# An antibody Fv against a Desulfurella copper chaperone

Target, a copper chaperone from Desulfurella: MRVYVSGMSCQHCKIAVEKAFLAIEGVESVNVNLEDAYADVILKSKVEDKKFSDALVDTAYEVVKIEK

Starting Fv, numbered sequentially along each chain: VH: QVQLVQSGAEVKKPGASVKVSCKASGYTFRIASINWMRQAPGQGLEWMGWIFPSDGETKYADKFQGRVTFTLDTSISTAYMELSRLRSDDTAVYYCAREDLDLQVIGYWGQGTLVTVSS VL: DVVMTQSPLSLPVTLGQPASISCRSSQSLLGRDGDIALHWYLQKPGQSPQLLIYKASNRASGVPDRFSGSGSGTDFTLKISRVEAEDVGVYYCMQDLTTRVTFGQGTKLEIK

Co-folded model of the target and the binder:
């Protein structure tokens, strides 16, 4: 699945968002692309889309859309 | 302990290419960005770009776009910077540096590699 | 790109006296996370640069408390309360607010 994220304007943002999404139960791997502003997520079990928005609460990052 | 060990000094002619290596140790290579900087004799620091070892994503400073390429050999935890079509004003010490993940800033530097371009 | 301007570029100082270095950015360095993306490096003679101050005001590990950083927005200052011989070198401010890094020109501190 591909999660589009706004606010990743810095070099350090890639790892910060990867870490936040990896902490979600059921996420197997995360790879952020800074240039195109998305995270590619591989799941090992079902994860509700809201979990990705919840993982970024109180951060400068926001989920814009999710493509499956 | 985090260490970045760079390849030795090089002397090149104008028009040639140079490839500087940066071998990382003391951490998991894929987890932190590698930035490249240079410093001409008597001059300030100049950022050349970065690469992420996790997926190979790169960004190059506009000045070097089209002449510089960053590559990786993850099997030996090594990053490379290749600069092509060398000119005399490319004479500089070239540095690799790693992001400090706790501080979120470049915090670990290699020892530098002098590249001299002369005819 | 964000332009970083340091002053002075040359700073002769008497041992034991205070020193002050200014850095100005062409745009605010306040990140959306509330952190200031302004950092200071010291390059001692013959050495690689080393992190001195991060996020405007935080001393890196092992940095003496005679070093302090301050400022916000576009104006930043590095202060040394009492200069020691080991403080000789070139001081750089650096921004990483964006995915593109830029450095100030450097300030060469010398003992006169």
């Amino acid at each position: 699945m591909r999660v589009y994220v706004s606010g990743m304007s810095c070099q350090h943002c890639k790892i910060a968002v990867e870490k936040a999404f990896l902490a979600i139960e059921g996420v197997e791997s995360v790879n952020v692309n800074l240039e195109d502003a998305y995270a590619d997520v591989i799941l090992k079990s079902k994860v509700e889309d809201k979990k990705f928005s919840d993982a970024l609460v109180d951060t400068a990052y926001e989920v814009v859309k999710i493509e499956k | 302990q985090v260490q970045l060990v760079q390849s030795g000094a090089e002397v090149k002619k104008p028009g040639a290419s140079v490839k500087v290596s940066c071998k990382a140790s003391g951490y998991t290579f894929r987890i932190a960005s590698i930035n490249w900087m240079r410093q001409a004799p008597g001059q300030g620091l100049e950022w050349m770009g970065w690469i992420f070892p996790s997926d190979g994503e790169t960004k190059y400073a506009d000045k070097f776009q089209g002449r510089v390429t960053f590559t990786l050999d993850t099997s030996i935890s090594t990053a490379y910077m290749e600069l092509s079509r060398l000119r005399s004003d490319d004479t500089a010490v070239y540095y690799c540096a790693r992001e400090d993940l706790d501080l979120q800033v470049i915090g670990y530097w290699g020892q530098g590699t002098l590249v001299t371009v002369s005819s | 790109d964000v332009v970083m301007t340091q002053s002075p570029l040359s700073l002769p100082v008497t041992l034991g006296q205070p020193a002050s270095i200014s850095c100005r950015s062409s745009q605010s360095l306040l990140g959306r996370d509330g952190d200031i993306a302004l950092h200071w490096y010291l390059q001692k003679p013959g050495q690689s640069p080393q992190l001195l101050i991060y996020k405007a005001s935080n001393r890196a590990s092992g940095v003496p408390d005679r070093f302090s950083g301050s400022g916000s927005g576009t104006d930043f200052t590095l202060k040394i309360s009492r200069v020691e011989a080991e403080d000789v070198g070139v001081y750089y401010c650096m921004q990483d607010l964006t995915t593109r890094v830029t450095f100030g020109q450097g300030t060469k501190l010398e003992i006169k």

All structures and binding outcomes here come from computational prediction, not measurement.

## CDR-H2 and the target surface around K14

After heavy-chain E57Y, how well does this antibody bind?

Result: Probably far less well than before. E57 forms a salt bridge with target K14, rests against N33 and L34, and hydrogen-bonds to the backbone of L34 and E35. The mutant cannot be placed reliably, perhaps because tyrosine lacks the charge supporting that network.

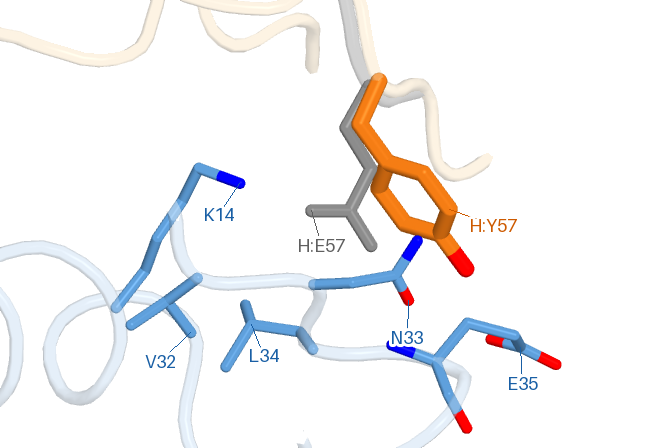
Heavy-chain E57Y overlaid on the baseline pose, with the old side chain gray, the new one orange and target residues, including K14, L34 and E35, blue. Dashes in these pictures mark polar contacts in a single prediction; the discussion ignores those that don't recur across predictions.

How would you describe the impact of heavy-chain F52V on binding?

Result: Strongly negative, most likely. The phenyl ring lies against target Q11, K14, I15 and L34, linking a helix and a loop. Valine is presumably too small to span them, and no dependable binding mode emerges.

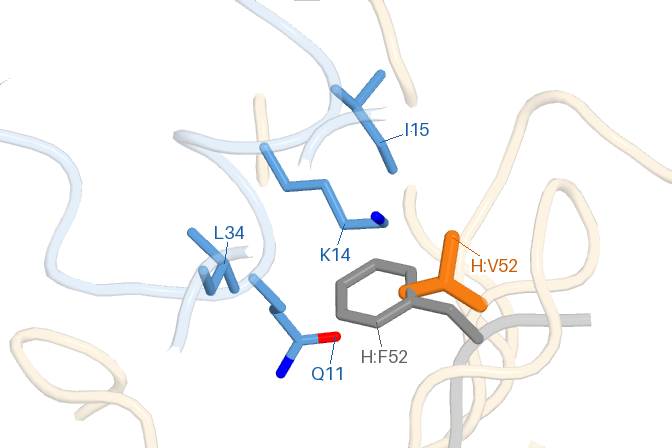
Heavy-chain F52V beside target Q11, K14, I15 and L34.

What is the predicted effect of heavy-chain W50H with D55Y?

Result: Negative, and sharply so. In the baseline, W50 contacts target Q11 and L34, while D55 pairs with target K14 and hydrogen-bonds to N31. A smaller ring or a lost charge could each hurt, but the mutant's uncertain structure cannot separate them.

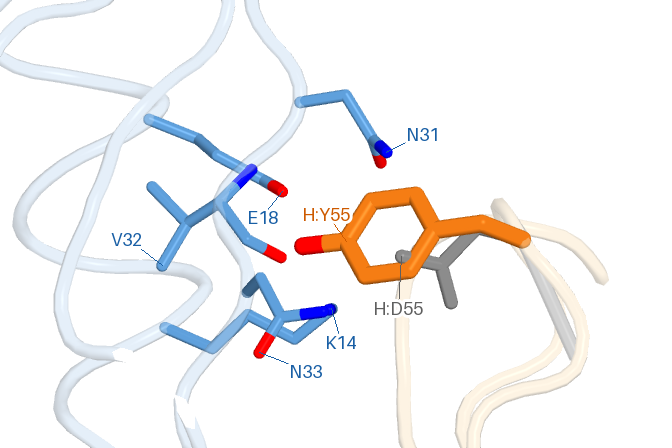
Heavy-chain D55Y overlaid on the baseline pose near target K14 and N31.

## Around the target helix at Q11 and H12

How does heavy-chain S33D with Q104D look for binding?

Result: Very poor; predicted binding deteriorates badly. S33 in CDR-H1 hydrogen-bonds to target Q11, and Q104 in CDR-H3 holds target H12 through packing and a backbone hydrogen bond. Burying new charges here may be costly, though there is no trustworthy pose to check.

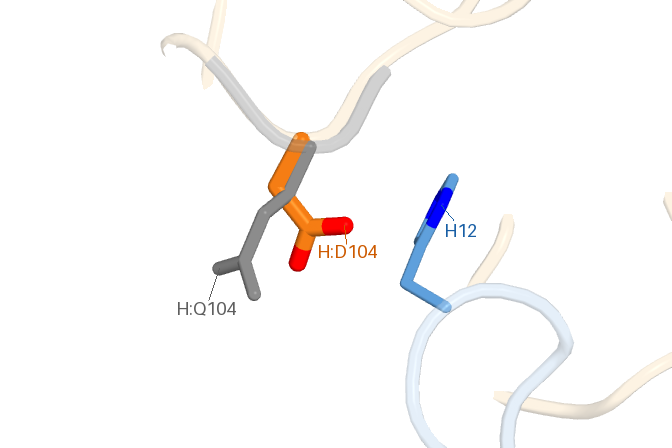
Heavy-chain Q104D overlaid on the baseline pose beside target H12.

Should we worry that heavy-chain F52L might wreck binding?

Result: Yes, binding is predicted to worsen greatly. Leucine is larger than valine, yet it too leaves the complex ill-defined. Covering target Q11, K14, I15 and L34 seems to take a broad aromatic face as well as hydrophobicity.

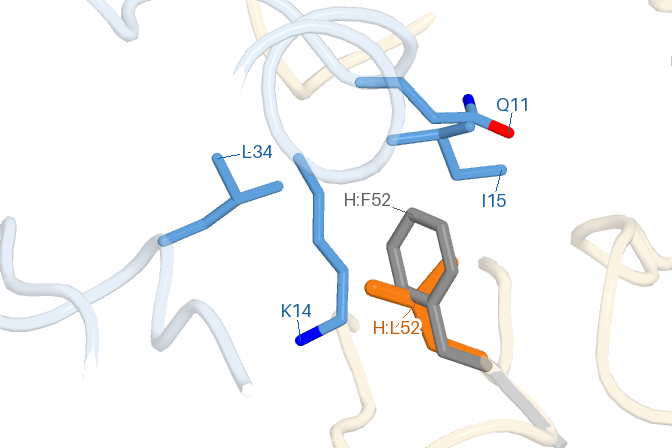
Heavy-chain F52L overlaid on the baseline pose among target Q11, K14, I15 and L34.

If you try light-chain R32N with D96E, what outcome do you anticipate?

Result: Essentially no predicted change, so the baseline stays. Either residue at light-chain 32 only grazes target G7 and A60. Light-chain E96 gives up aspartate's hydrogen bond to target H12 and merely brushes C10 and Q11, while heavy-chain E99 and Q104 also lose their bonds to that histidine. Why these losses cost so little is unclear.

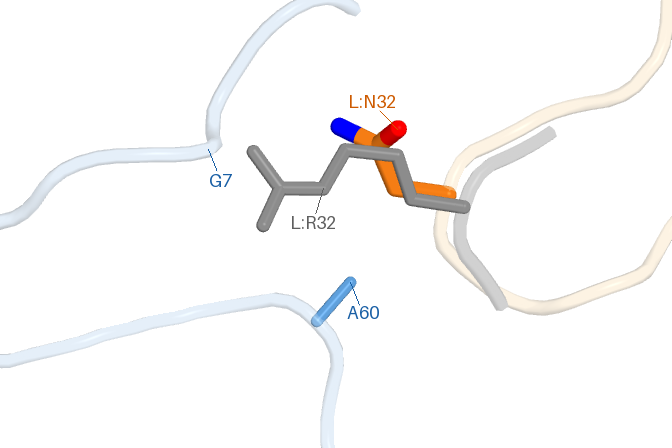
Light-chain R32N near target G7 and A60.

## The acidic residues of CDR-H2, and CDR-L1

After heavy-chain E57R with V105I, how well does the antibody bind?

Result: Probably much less well, with no convincing pose. Arginine puts a positive charge where glutamate pairs with target K14. Since heavy-chain V105 only skims target H12, repulsion is the likelier cause, although neither mutation is tested alone.

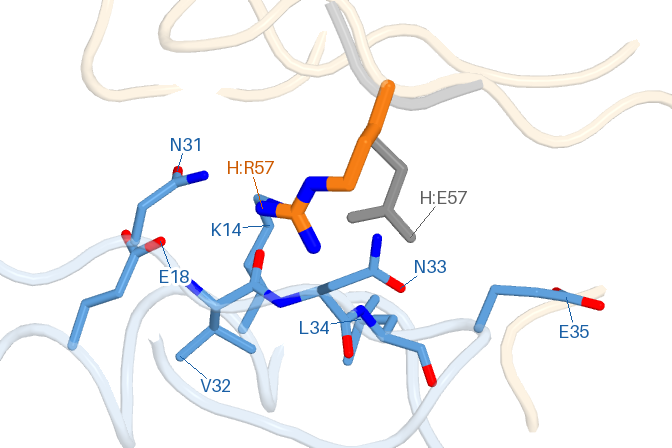
Heavy-chain E57R overlaid on the baseline pose near target K14, N33, L34 and E35.

How would you describe the impact of heavy-chain E57D with light-chain R32S?

Result: Negative, most likely. Light-chain S32 stays marginal, like the arginine. Heavy-chain D57 keeps the charge but loses the salt bridge and backbone bonds, scarcely reaching target V32 and L34, and heavy-chain D55 lets go of target N31. This suggests that glutamate's extra methylene matters.

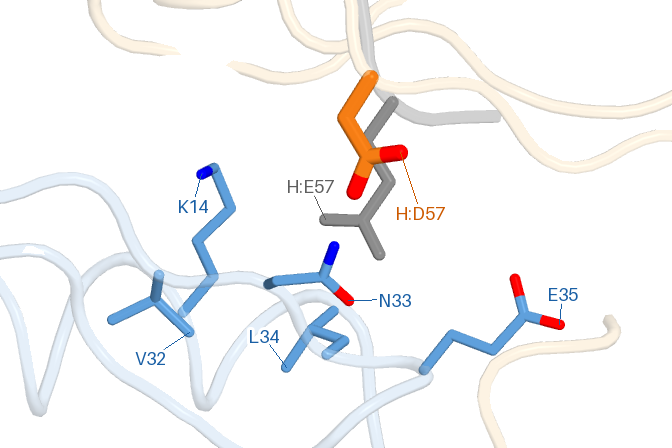
Heavy-chain E57D near target K14, V32 and L34.

What is the expected effect of heavy-chain I34V with light-chain G31H?

Result: Positive, and both mutations enter the baseline. Heavy-chain 34 has no steady target contact before or after. In CDR-L1, histidine lightly touches target S9, C10, C13 and A60, where glycine makes no lasting contact. It may fill a gap, but the credit cannot be assigned to either mutation.

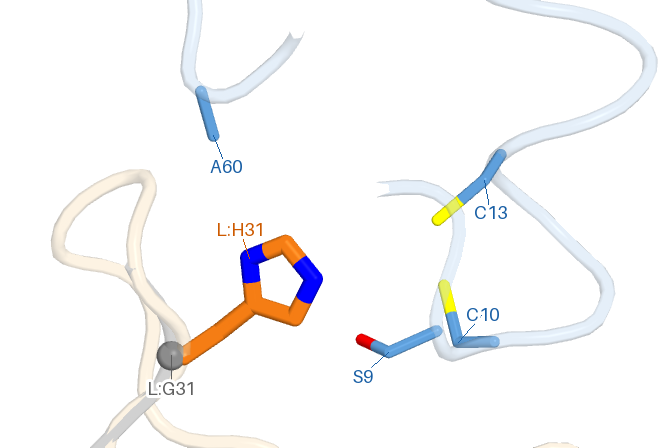
Light-chain G31H near target S9, C10, C13 and A60.

How does heavy-chain D55P look for binding?

Result: Poor; modelled binding falls steeply. Proline cannot reproduce aspartate's salt bridge to target K14 or its hydrogen bond to N31, and may also distort the loop. The prediction settles on no reliable arrangement.

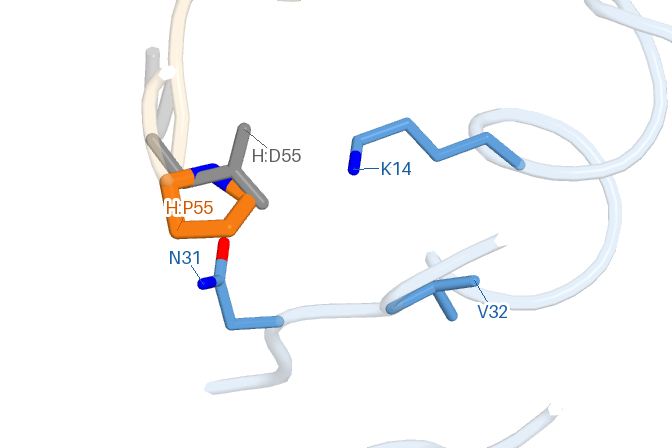
Heavy-chain D55P overlaid on the baseline pose near target K14, N31 and V32.

Should we worry that light-chain H31R might wreck binding?

Result: No, it seems to leave predicted binding alone. Arginine makes firmer contact with target C10, but heavy-chain E99 and Q104 lose hydrogen bonds to target H12, and heavy-chain L101 leaves target I15. Gain and losses may cancel, and the baseline keeps histidine.

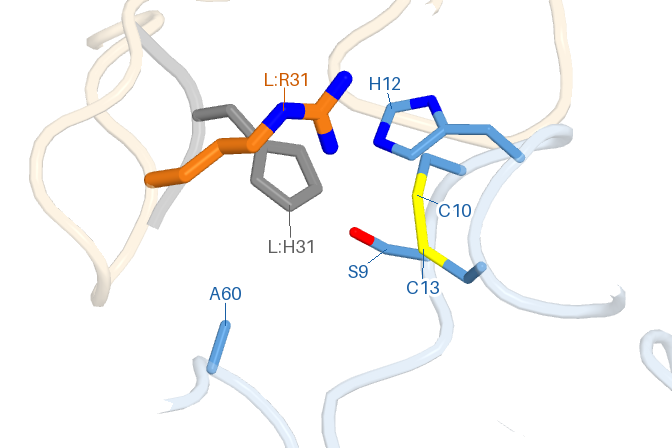
Light-chain H31R near target S9, C10 and H12.

## The ring beside target Q11

If you try heavy-chain W50Y, what outcome do you anticipate?

Result: A predicted improvement, which becomes the baseline. Tyrosine stays against target Q11 but gives up L34. Meanwhile, light-chain R32 settles onto target A60, and light-chain T99 gains a backbone hydrogen bond to target Q11. The slimmer ring may let the light chain sit closer.

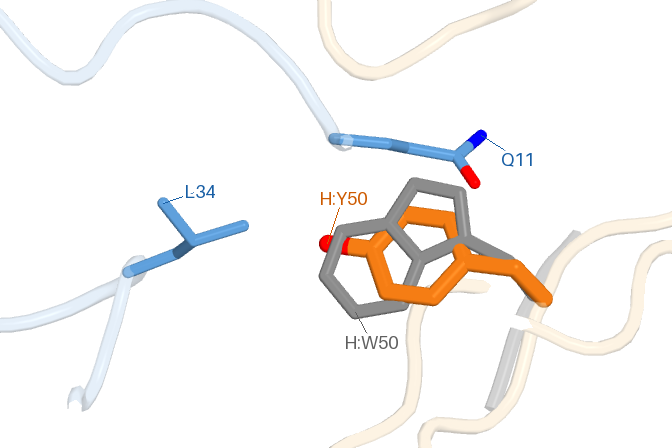
Heavy-chain W50Y beside target Q11 and L34.

After heavy-chain Y50H, how well does the antibody bind?

Result: Probably far less well, so tyrosine stays. Histidine keeps the packing with target Q11 and even adds a hydrogen bond, while light-chain T99 reaches target L34. However, heavy-chain F52 loses target I15. These contacts hardly explain so large a drop; the position may need a ring larger and less polar than histidine's.

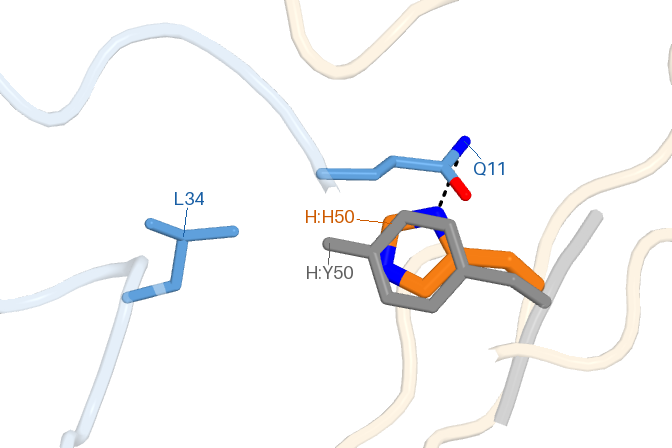
Heavy-chain Y50H beside target Q11 and L34.

## The CDR3 loops at target H12 and S9

How would you describe the impact of heavy-chain Q104E?

Result: Positive, most likely, and it is carried forward. The contacts do not show why: glutamine's packing and backbone bond with target H12 give way to a faint touch. Electrostatics may contribute, but the earlier aspartate here comes paired with S33D, so we cannot tell whether any acid would do.

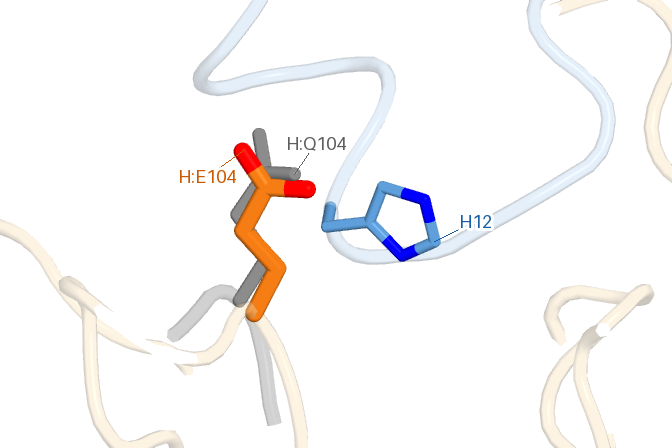
Heavy-chain Q104E beside target H12.

What is the predicted effect of light-chain L97F?

Result: Positive, and it joins the baseline. Leucine only grazes target S9 and C10, whereas F97 makes a backbone hydrogen bond to that serine. The ring presumably helps indirectly, by positioning CDR-L3.

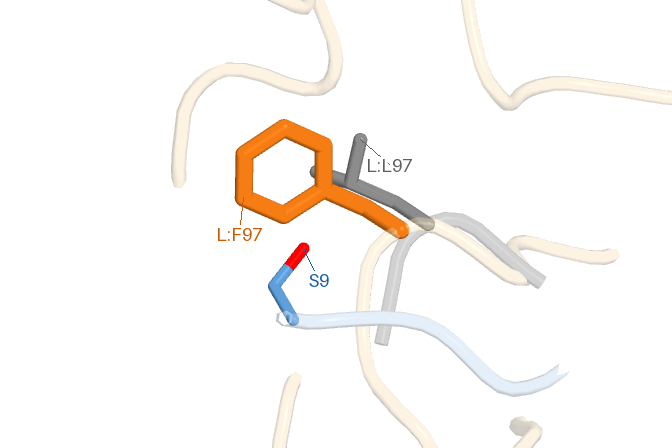
Light-chain L97F beside target S9.

## The whole interface

The best design combines heavy-chain I34V, W50Y and Q104E with light-chain G31H and L97F. Its interface is confidently modelled, and it is predicted to bind far better than the starting Fv.

Its sequence: VH: QVQLVQSGAEVKKPGASVKVSCKASGYTFRIASVNWMRQAPGQGLEWMGYIFPSDGETKYADKFQGRVTFTLDTSISTAYMELSRLRSDDTAVYYCAREDLDLEVIGYWGQGTLVTVSS VL: DVVMTQSPLSLPVTLGQPASISCRSSQSLLHRDGDIALHWYLQKPGQSPQLLIYKASNRASGVPDRFSGSGSGTDFTLKISRVEAEDVGVYYCMQDFTTRVTFGQGTKLEIK

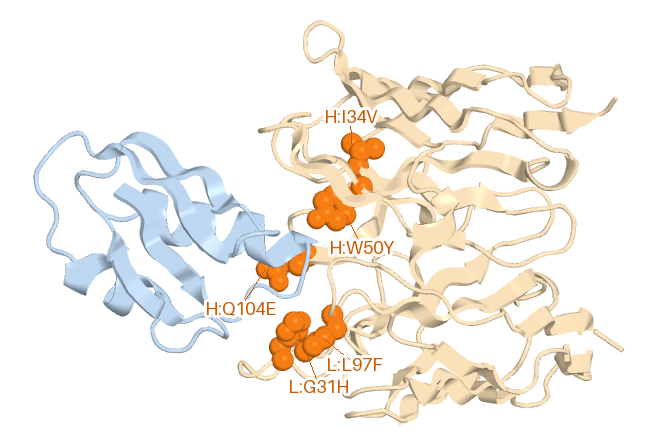
The final complex, with the target pale blue, the binder pale orange and side chains that differ from the start as orange spheres.

So what does this target want? The predictions favor an acidic, aromatic CDR-H2. Heavy-chain D55 and E57 both pair with target K14, with glutamate's length apparently needed at 57. Heavy-chain F52 spans the target's helix and L34, and heavy-chain Y50 lies against target Q11. Around this core, heavy-chain S33 and N35 hydrogen-bond to target Q11, and heavy-chain K59 pairs with target E35. In the final model, heavy-chain E99 and E104 both rest against target H12.

On the light chain, the predictions favor F97 and T99, whose backbones engage target S9, and accept histidine or arginine at light-chain 31. On the heavy chain, they argue against aliphatic replacements at 52, histidine at 50, and removing either acid that faces target K14.